User: A lone cysteine sits among the many acidic side chains at this site on MntR, a bacterial transcriptional regulator. I want to understand what a nanobody needs to bind there.

Target: MPDSLSASKQDYLETILDFSQETGVARSVDIARTLGVSRASVNKSLGALRDSGLVEHEHYGNIRLTTVGLKMARAVRARHNALKMFLTEILGVDEETAEHDACRMEHAISRTTAQKLEEYLASLKK

Starting nanobody: QVQLVETGGGLVQPGGSLKLSCAASGSIYRFLSMGWYRQAPGKQRELVATMNRYGDTDSEDSVKGRFTISRDNAKNTVYLQMNSLKPEDTAVYYCNAIRRGGTISDYWGQGTQVTVSS

The two are predicted to dock like this:
Amino acid sequence: MPDSLSASKQDYLETILDFSQETGVARSVDIARTLGVSRASVNKSLGALRDSGLVEHEHYGNIRLTTVGLKMARAVRARHNALKMFLTEILGVDEETAEHDACRMEHAISRTTAQKLEEYLASLKK
Amino acid sequence: QVQLVETGGGLVQPGGSLKLSCAASGSIYRFLSMGWYRQAPGKQRELVATMNRYGDTDSEDSVKGRFTISRDNAKNTVYLQMNSLKPEDTAVYYCNAIRRGGTISDYWGQGTQVTVSS
Repeated sequence: MPDSLSASKQDYLETILDFSQETGVARSVDIARTLGVSRASVNKSLGALRDSGLVEHEHYGNIRLTTVGLKMARAVRARHNALKMFLTEILGVDEETAEHDACRMEHAISRTTAQKLEEYLASLKK
Repeated sequence: QVQLVETGGGLVQPGGSLKLSCAASGSIYRFLSMGWYRQAPGKQRELVATMNRYGDTDSEDSVKGRFTISRDNAKNTVYLQMNSLKPEDTAVYYCNAIRRGGTISDYWGQGTQVTVSS
């Protein structure tokens, strides 16, 4: 029952997205510090992500999301936001508890379940 | 705003032990990572130990086997157990946490002094 992209690798994509949006460049040293992992672990995970077509390496340790990688990183972020919205607005869970639970749920639920949730929430905007 | 407060520093003889605590003002589940850094007089701040959000840890070679990072999620607290202390471990120890919340946010405590001397 493993996901096609592990929870850890989803964190990598989202972190690369954050740095790309904030400073224009993501670097392996910044990713390692942000995620609290060794430089060796970062190199291994970035290699796997590159082999999957999700990232590209540039000079001096600079990392860029591919078009597919960017789409996937945005989908991971949208899943967190949808879970948070469902917990707060539908179930009435307080903000702090909802954030805590959404952080844990986003990596535990299947892609199918997350997609159905997003569709349900979208249908309520009318 | 996240606040980090370190406690547990002090003066200790070589070979002694200390346990540092870093209490966070909010849930530590939101952090991507937490860690301990230290800065000796006249030197750059250096990483001592880190923990990712899944509980995996890593530490610098100079402290490996002597220092252990751990956490208590119910108390929103991260610890550094320091054993077999040496004079070269003398430094201000800082707690660090990194959170995603619109942007990557970097939080530091005020630091706690650890002094190892005869």

Model: Every structure and binding verdict here is computed, and none is measured. Numbering runs sequentially along each chain, without an antibody scheme. At the start, the binder's CDR1 touches target His100, Arg104 and the stretch from Arg33 to Leu35. CDR2 reaches target Asp11 and Gly36, while CDR3 pairs charges with target Glu14, Asp18 and Arg33.

User: Characterise the effect of S33N/G101L on binding.

Model: Unfavourable: predicted binding suffers, so the starting design remains the current lead. Binder Ser33 hydrogen-bonds to the backbone of target Arg33 and Thr34, whereas Asn33 keeps only the first bond. Binder Thr50 also loses target Gly36, and Leu101 in CDR3 merely grazes target Lys84.

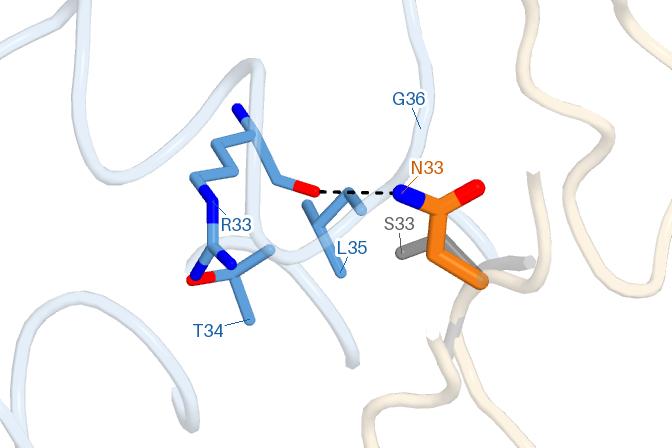
S33N beside target Arg33 to Gly36, with the old side chain gray, the new one orange and target residues blue. Throughout, dashed lines are the polar contacts of just the one model drawn; only those that persist from model to model count as bonds in the text.

User: Would Y29D/I104L hurt the binder's grip?

Model: No, it is predicted to improve it, and this becomes the current lead. In CDR1, Asp29 replaces tyrosine's packing against target Arg104 with a salt bridge. In CDR3, Leu104 keeps target Asp18 and Thr34 and adds Phe19. Charge pairing, nonpolar contact or both could be responsible.

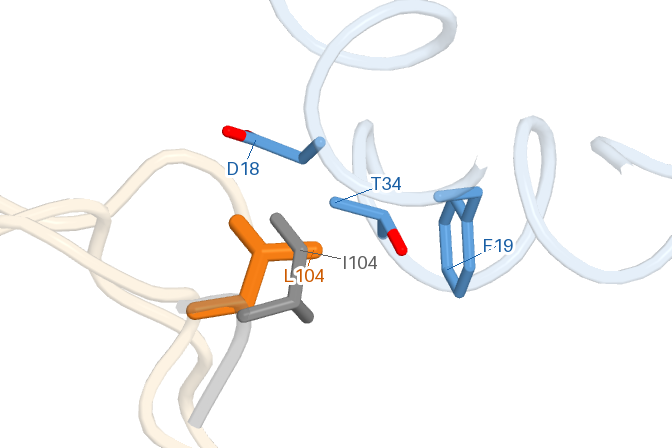
I104L with target Asp18, Phe19 and Thr34.

User: What would you expect R53S/R100V/L104R to do to binding strength?

Model: I expect it to weaken greatly. Binder Arg53 and Arg100 give up salt bridges to target Asp11, Glu14 and Asp18, while the new Arg104 brings positive charge near target Arg33. The pose shifts, and binder Asp29 loses its partners.

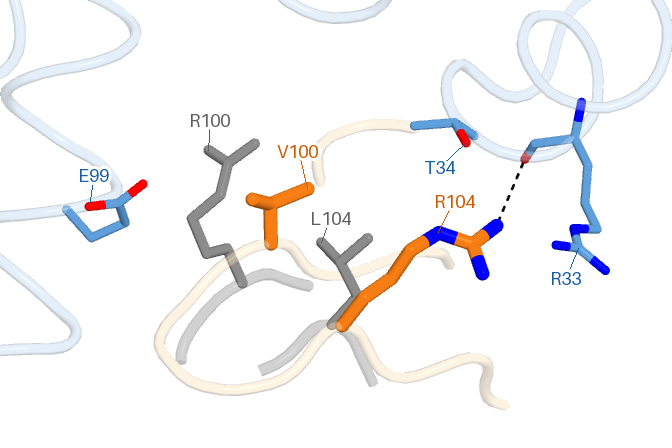
R100V/L104R near target Arg33, Thr34 and Glu99, with the old binder laid onto the new pose.

User: Tell me plainly whether R30L helps or harms.

Model: It helps predicted binding and joins the current lead. In CDR1, Leu30 lies against target Glu99 and His100, although binder positions 30 and 99 both lose salt bridges to target Glu96. Nonpolar packing may suit this spot better than a long, charged side chain.

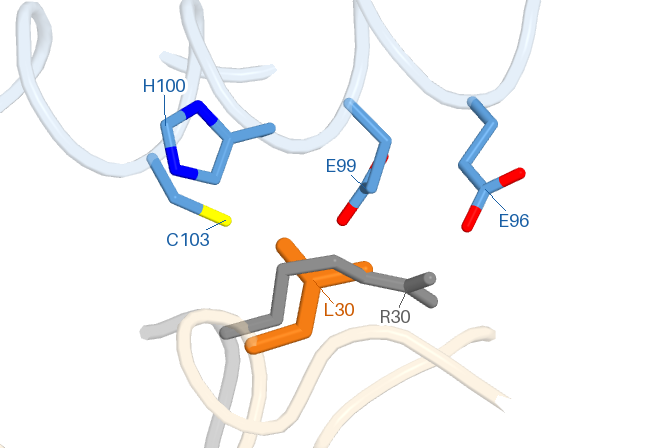
R30L among target Glu96, Glu99, His100 and Cys103.

User: Rate L30I as positive, negative or null for affinity.

Model: Null, by prediction, so Leu30 stays. Isoleucine, similarly nonpolar, keeps target His100 but loses Glu99. Binder Asn52 also drops a backbone hydrogen bond to target Gly36, apparently at little cost.

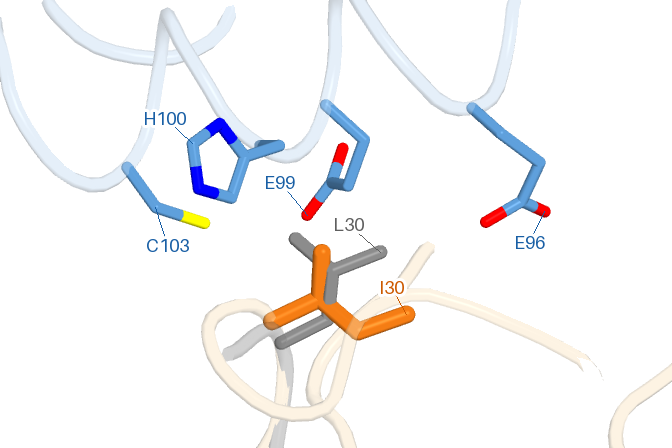
L30I with target Glu99 and His100.

User: How would you characterise S33N/G101R?

Model: Neutral: modelled binding is essentially unaltered, and neither swap is kept. Binder Asn33 retains both backbone bonds this time. Arg101 pairs with target Glu96 but sits near the like-charged Lys84, and binder Thr50 and Asn52 lose contacts with target Gly36. Gains and losses may cancel.

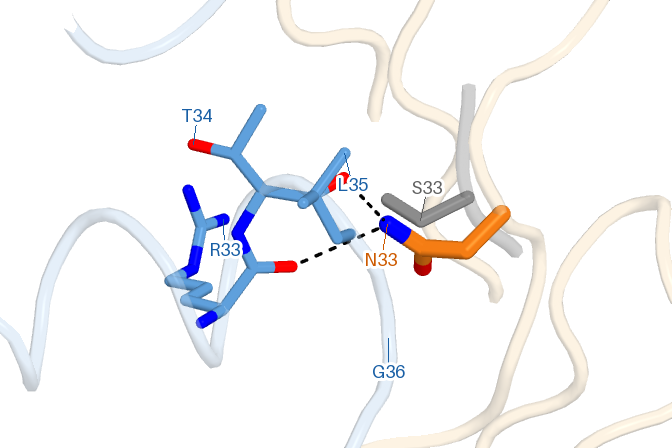
S33N alongside target Arg33, Thr34, Leu35 and Gly36.

User: Would D29S/T50I/T103I loosen the grip?

Model: Yes, predicted binding weakens. Binder Ser29 keeps target His100 but cannot form the salt bridge to Arg104, a plausible cause. Ile50 in CDR2 still rests on target Gly36, and Ile103 in CDR3 only brushes target Glu22, as threonine does.

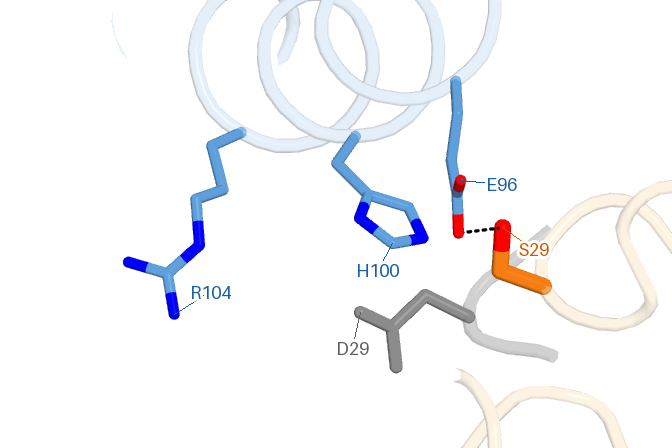
D29S with target Glu96, His100 and Arg104.

User: What should S33W/M51N/R100Q do, if anything?

Model: Weaken binding sharply, according to the prediction, which finds no reliable placement for this variant. Binder Gln100 lacks the charge that pairs with target Glu14 and Asp18, and Trp33 may crowd the target backbone. Binder Met51 makes little contact to lose. Without a trustworthy structure, the cause stays uncertain.

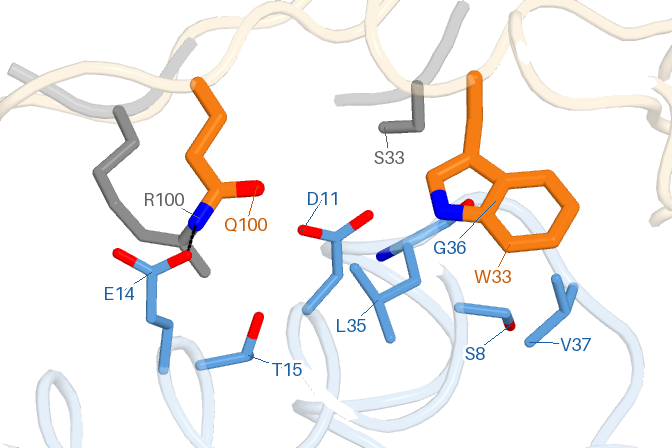
S33W/R100Q with target Asp11, Glu14, Thr15 and Leu35 to Val37.

User: Does L32Y help or harm?

Model: It harms predicted binding badly. Binder Leu32 only skims target Thr34 and Leu35, while tyrosine presses against both and Asp11. However, binder Ser33 and Asn52 lose hydrogen bonds to the backbone of target Arg33 and Gly36. The larger ring seems to gain contact at its neighbours' expense.

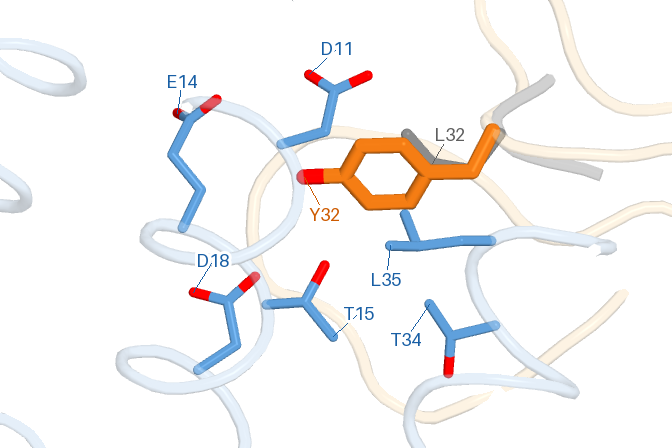
L32Y near target Asp11, Thr34 and Leu35.

User: How does L30V/T50L/L104F rate for affinity?

Model: Strongly negative, as modelled. Binder Val30 and Leu50 preserve their positions' contacts, but Phe104 loses target Asp18, Phe19 and Thr34. Binder Arg100 also trades target Thr15 and Asp18 for Asp11 and Glu106. The ring may fit poorly where leucine sits, though this variant doesn't isolate it.

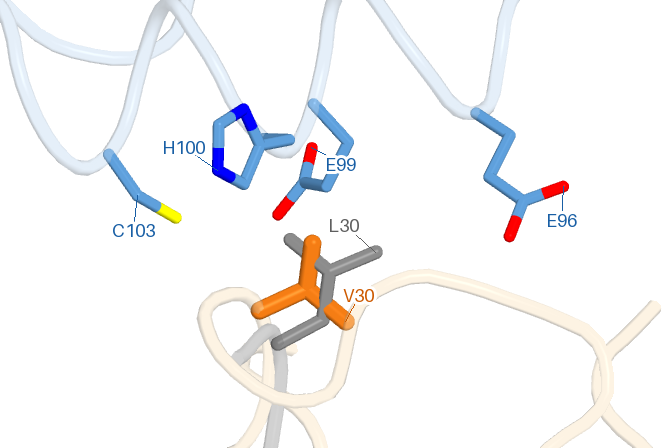
L30V beside target Glu99 and His100.

User: Characterise T50Q/N52V/T103K.

Model: Very unfavourable: predicted binding suffers, and no dependable complex emerges. In the current lead, binder Thr50 and Asn52 hold the target loop around Gly36, while Thr103 hardly reaches the target. Disturbing that loop's fit is one possible explanation.

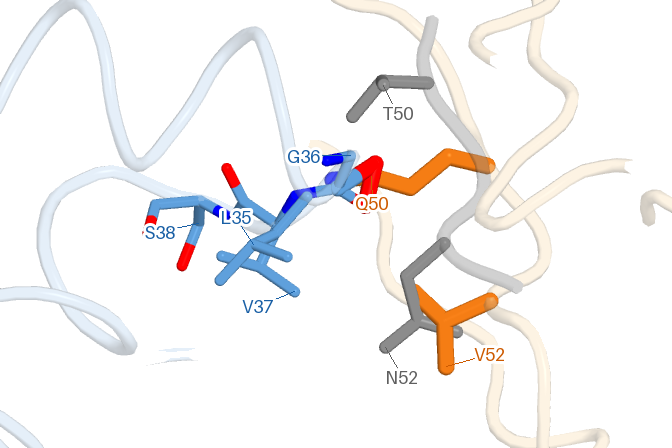
T50Q/N52V with target Leu35 to Ser38.

User: Would L30I/D58V/G101R hurt binding?

Model: No, it improves in the prediction, and all three swaps enter the current lead. Binder Ile30 touches target His100 and Cys103, Val58 in CDR2 adds target Val37, and Arg101 bridges to target Glu95 and Glu96. L30I and G101R each appear in neutral variants, which hints at Val58's nonpolar contact, though the combination may matter.

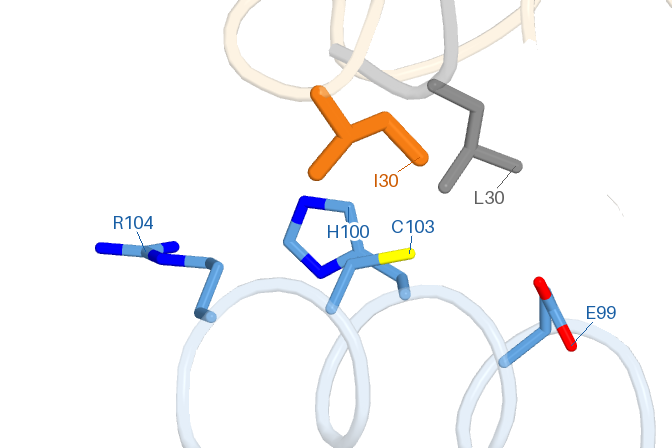
L30I among target Glu99, His100, Cys103 and Arg104.

User: What do you expect from V58A/G102Y?

Model: I expect weaker binding. Binder Ala58 still meets target Val37 and Ser38, with less surface to offer, and Tyr102 in CDR3 finds no lasting partner. Losing glycine's flexibility might matter, but the contacts don't settle it.

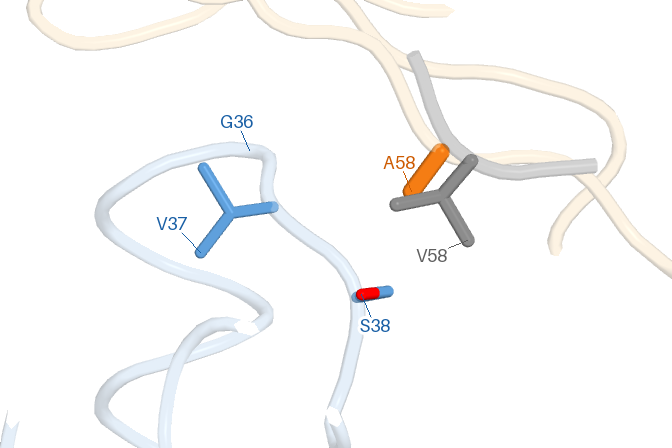
V58A beside target Gly36, Val37 and Ser38.

User: Plainly, does D29S/D56E/R101F help or harm?

Model: It harms computed binding. Binder Ser29 forfeits the salt bridge to target Arg104, and Phe101 those to target Glu95 and Glu96, though it still touches Glu99. Binder position 56 stays peripheral. Lost charge pairing is the likely reason.

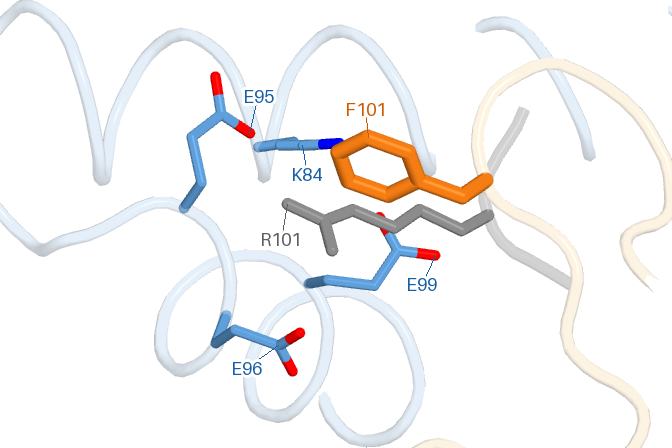
R101F with target Lys84, Glu95, Glu96 and Glu99.

User: Rate S33N/R53K/S105N for affinity.

Model: Positive, by prediction, making it the current lead. Binder Asn33 bonds to the backbone of target Arg33 instead of Thr34 and nestles against Leu35 and Gly36. Binder Lys53 keeps the bridge to target Asp11, and Asn105 has no steady partner. Binder Asn52 and Asn96 gain hydrogen bonds to target Gly36 and Arg33. That network may explain the gain, but no single swap can claim it.

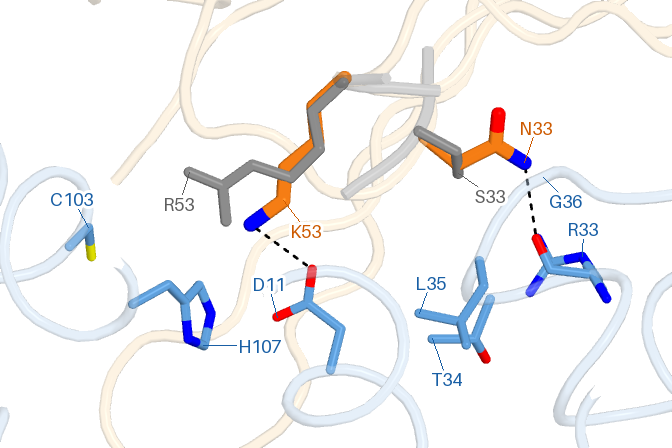
S33N/R53K with target Asp11 and Arg33 to Gly36.

User: Characterise the effect of S27Q/I98Y/D106F.

Model: Highly unfavourable in the model. Target Arg33 loses its salt bridge with binder Asp106, its packing with Ile98, and hydrogen bonds with Asn96 and framework Tyr37. Binder Gln27 gains a bond to target His100, seemingly far too little to compensate.

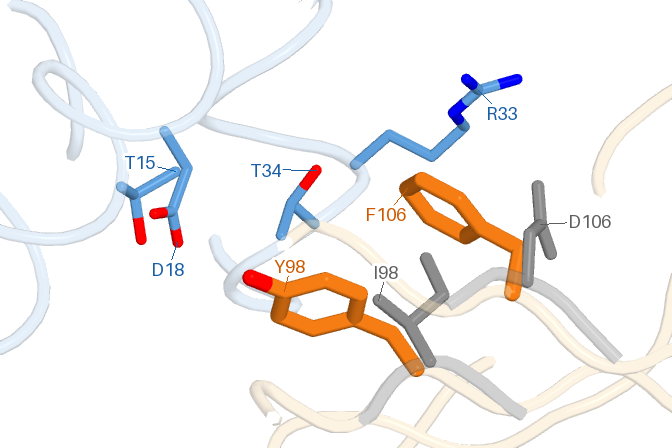
I98Y/D106F near target Thr15, Asp18, Arg33 and Thr34.

User: Would N96D hurt the grip?

Model: No, predicted binding holds steady, and Asn96 stays. This CDR3 residue's hydrogen bond to target Arg33 becomes a salt bridge. Binder Asp106 already pairs with that arginine, so another acid may add little.

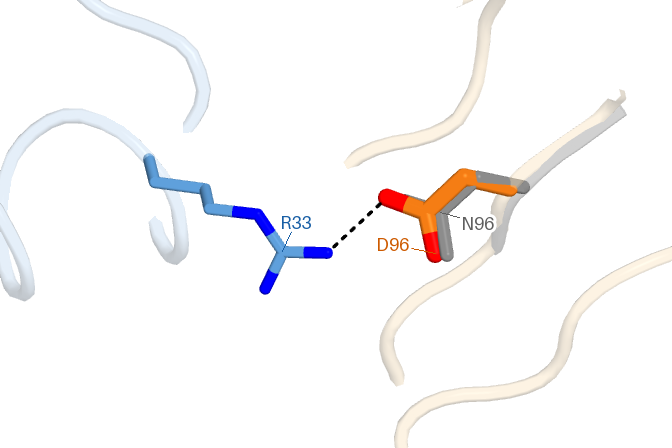
N96D beside target Arg33.

User: What would S27N/I98E/L104V do to binding strength?

Model: It is expected to weaken it severely, with no convincing bound arrangement. Binder Glu98 puts charge where isoleucine lies against target Arg33 and Thr34, and Val104 may be too short to reach target Phe19. Binder Ser27 has little contact to lose. These explanations remain guesses.

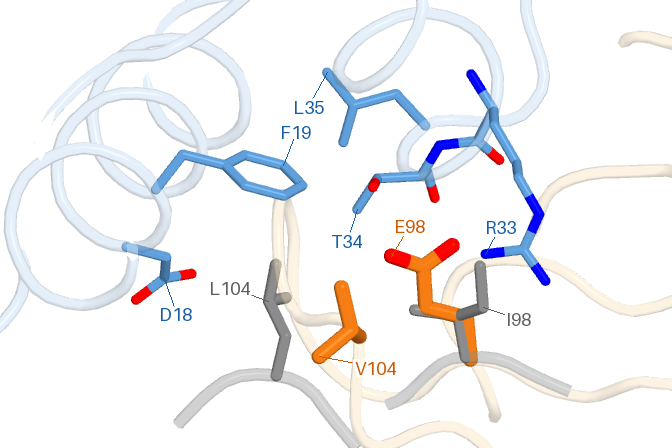
I98E/L104V near target Asp18, Phe19, Arg33 and Thr34, with the variant laid onto the earlier design's pose.

User: Which design comes out best overall?

Model: The one carrying Y29D/R30I/S33N/R53K/D58V/G101R/I104L/S105N. It is predicted to bind far better than the start, with a confidently modelled interface.

Final nanobody: QVQLVETGGGLVQPGGSLKLSCAASGSIDIFLNMGWYRQAPGKQRELVATMNKYGDTVSEDSVKGRFTISRDNAKNTVYLQMNSLKPEDTAVYYCNAIRRRGTLNDYWGQGTQVTVSS

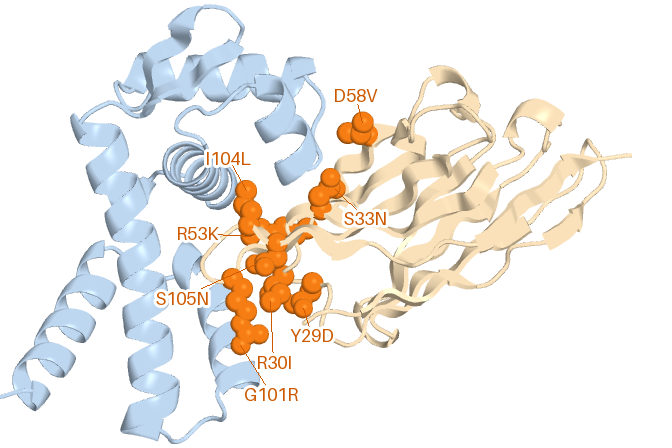
The whole final complex, with the target pale blue, the binder pale orange and side chains that differ from the start as orange spheres.

User: What does this target want from a binder?

Model: The predictions favour matched charges. Binder Lys53 and Arg100 meet target Asp11, with Arg100 also reaching Glu14 and Asp18. Binder Arg99 and Arg101 cover the acidic patch at target Glu95 and Glu96, while binder Asp29 and Asp106 answer target Arg104 and Arg33.

They also favour moderately sized aliphatic side chains: leucine or isoleucine at binder position 30 against target His100, Val58 against target Val37, Ile98 against target Arg33 and Thr34, and Leu104 against target Phe19. Small polar residues at binder positions 33 and 52 bond to the target backbone from Arg33 to Gly36, and binder Tyr37 and Tyr54 add hydrogen bonds to target Arg33 and Asp11.

They disfavour tyrosine at binder position 32 and variants that remove the charges at 29, 100 or 106. Aromatic rings at 33, 98 and 104 also look risky, though those appear only alongside other swaps. An added contact seems most useful when it leaves the neighbouring hydrogen bonds well placed.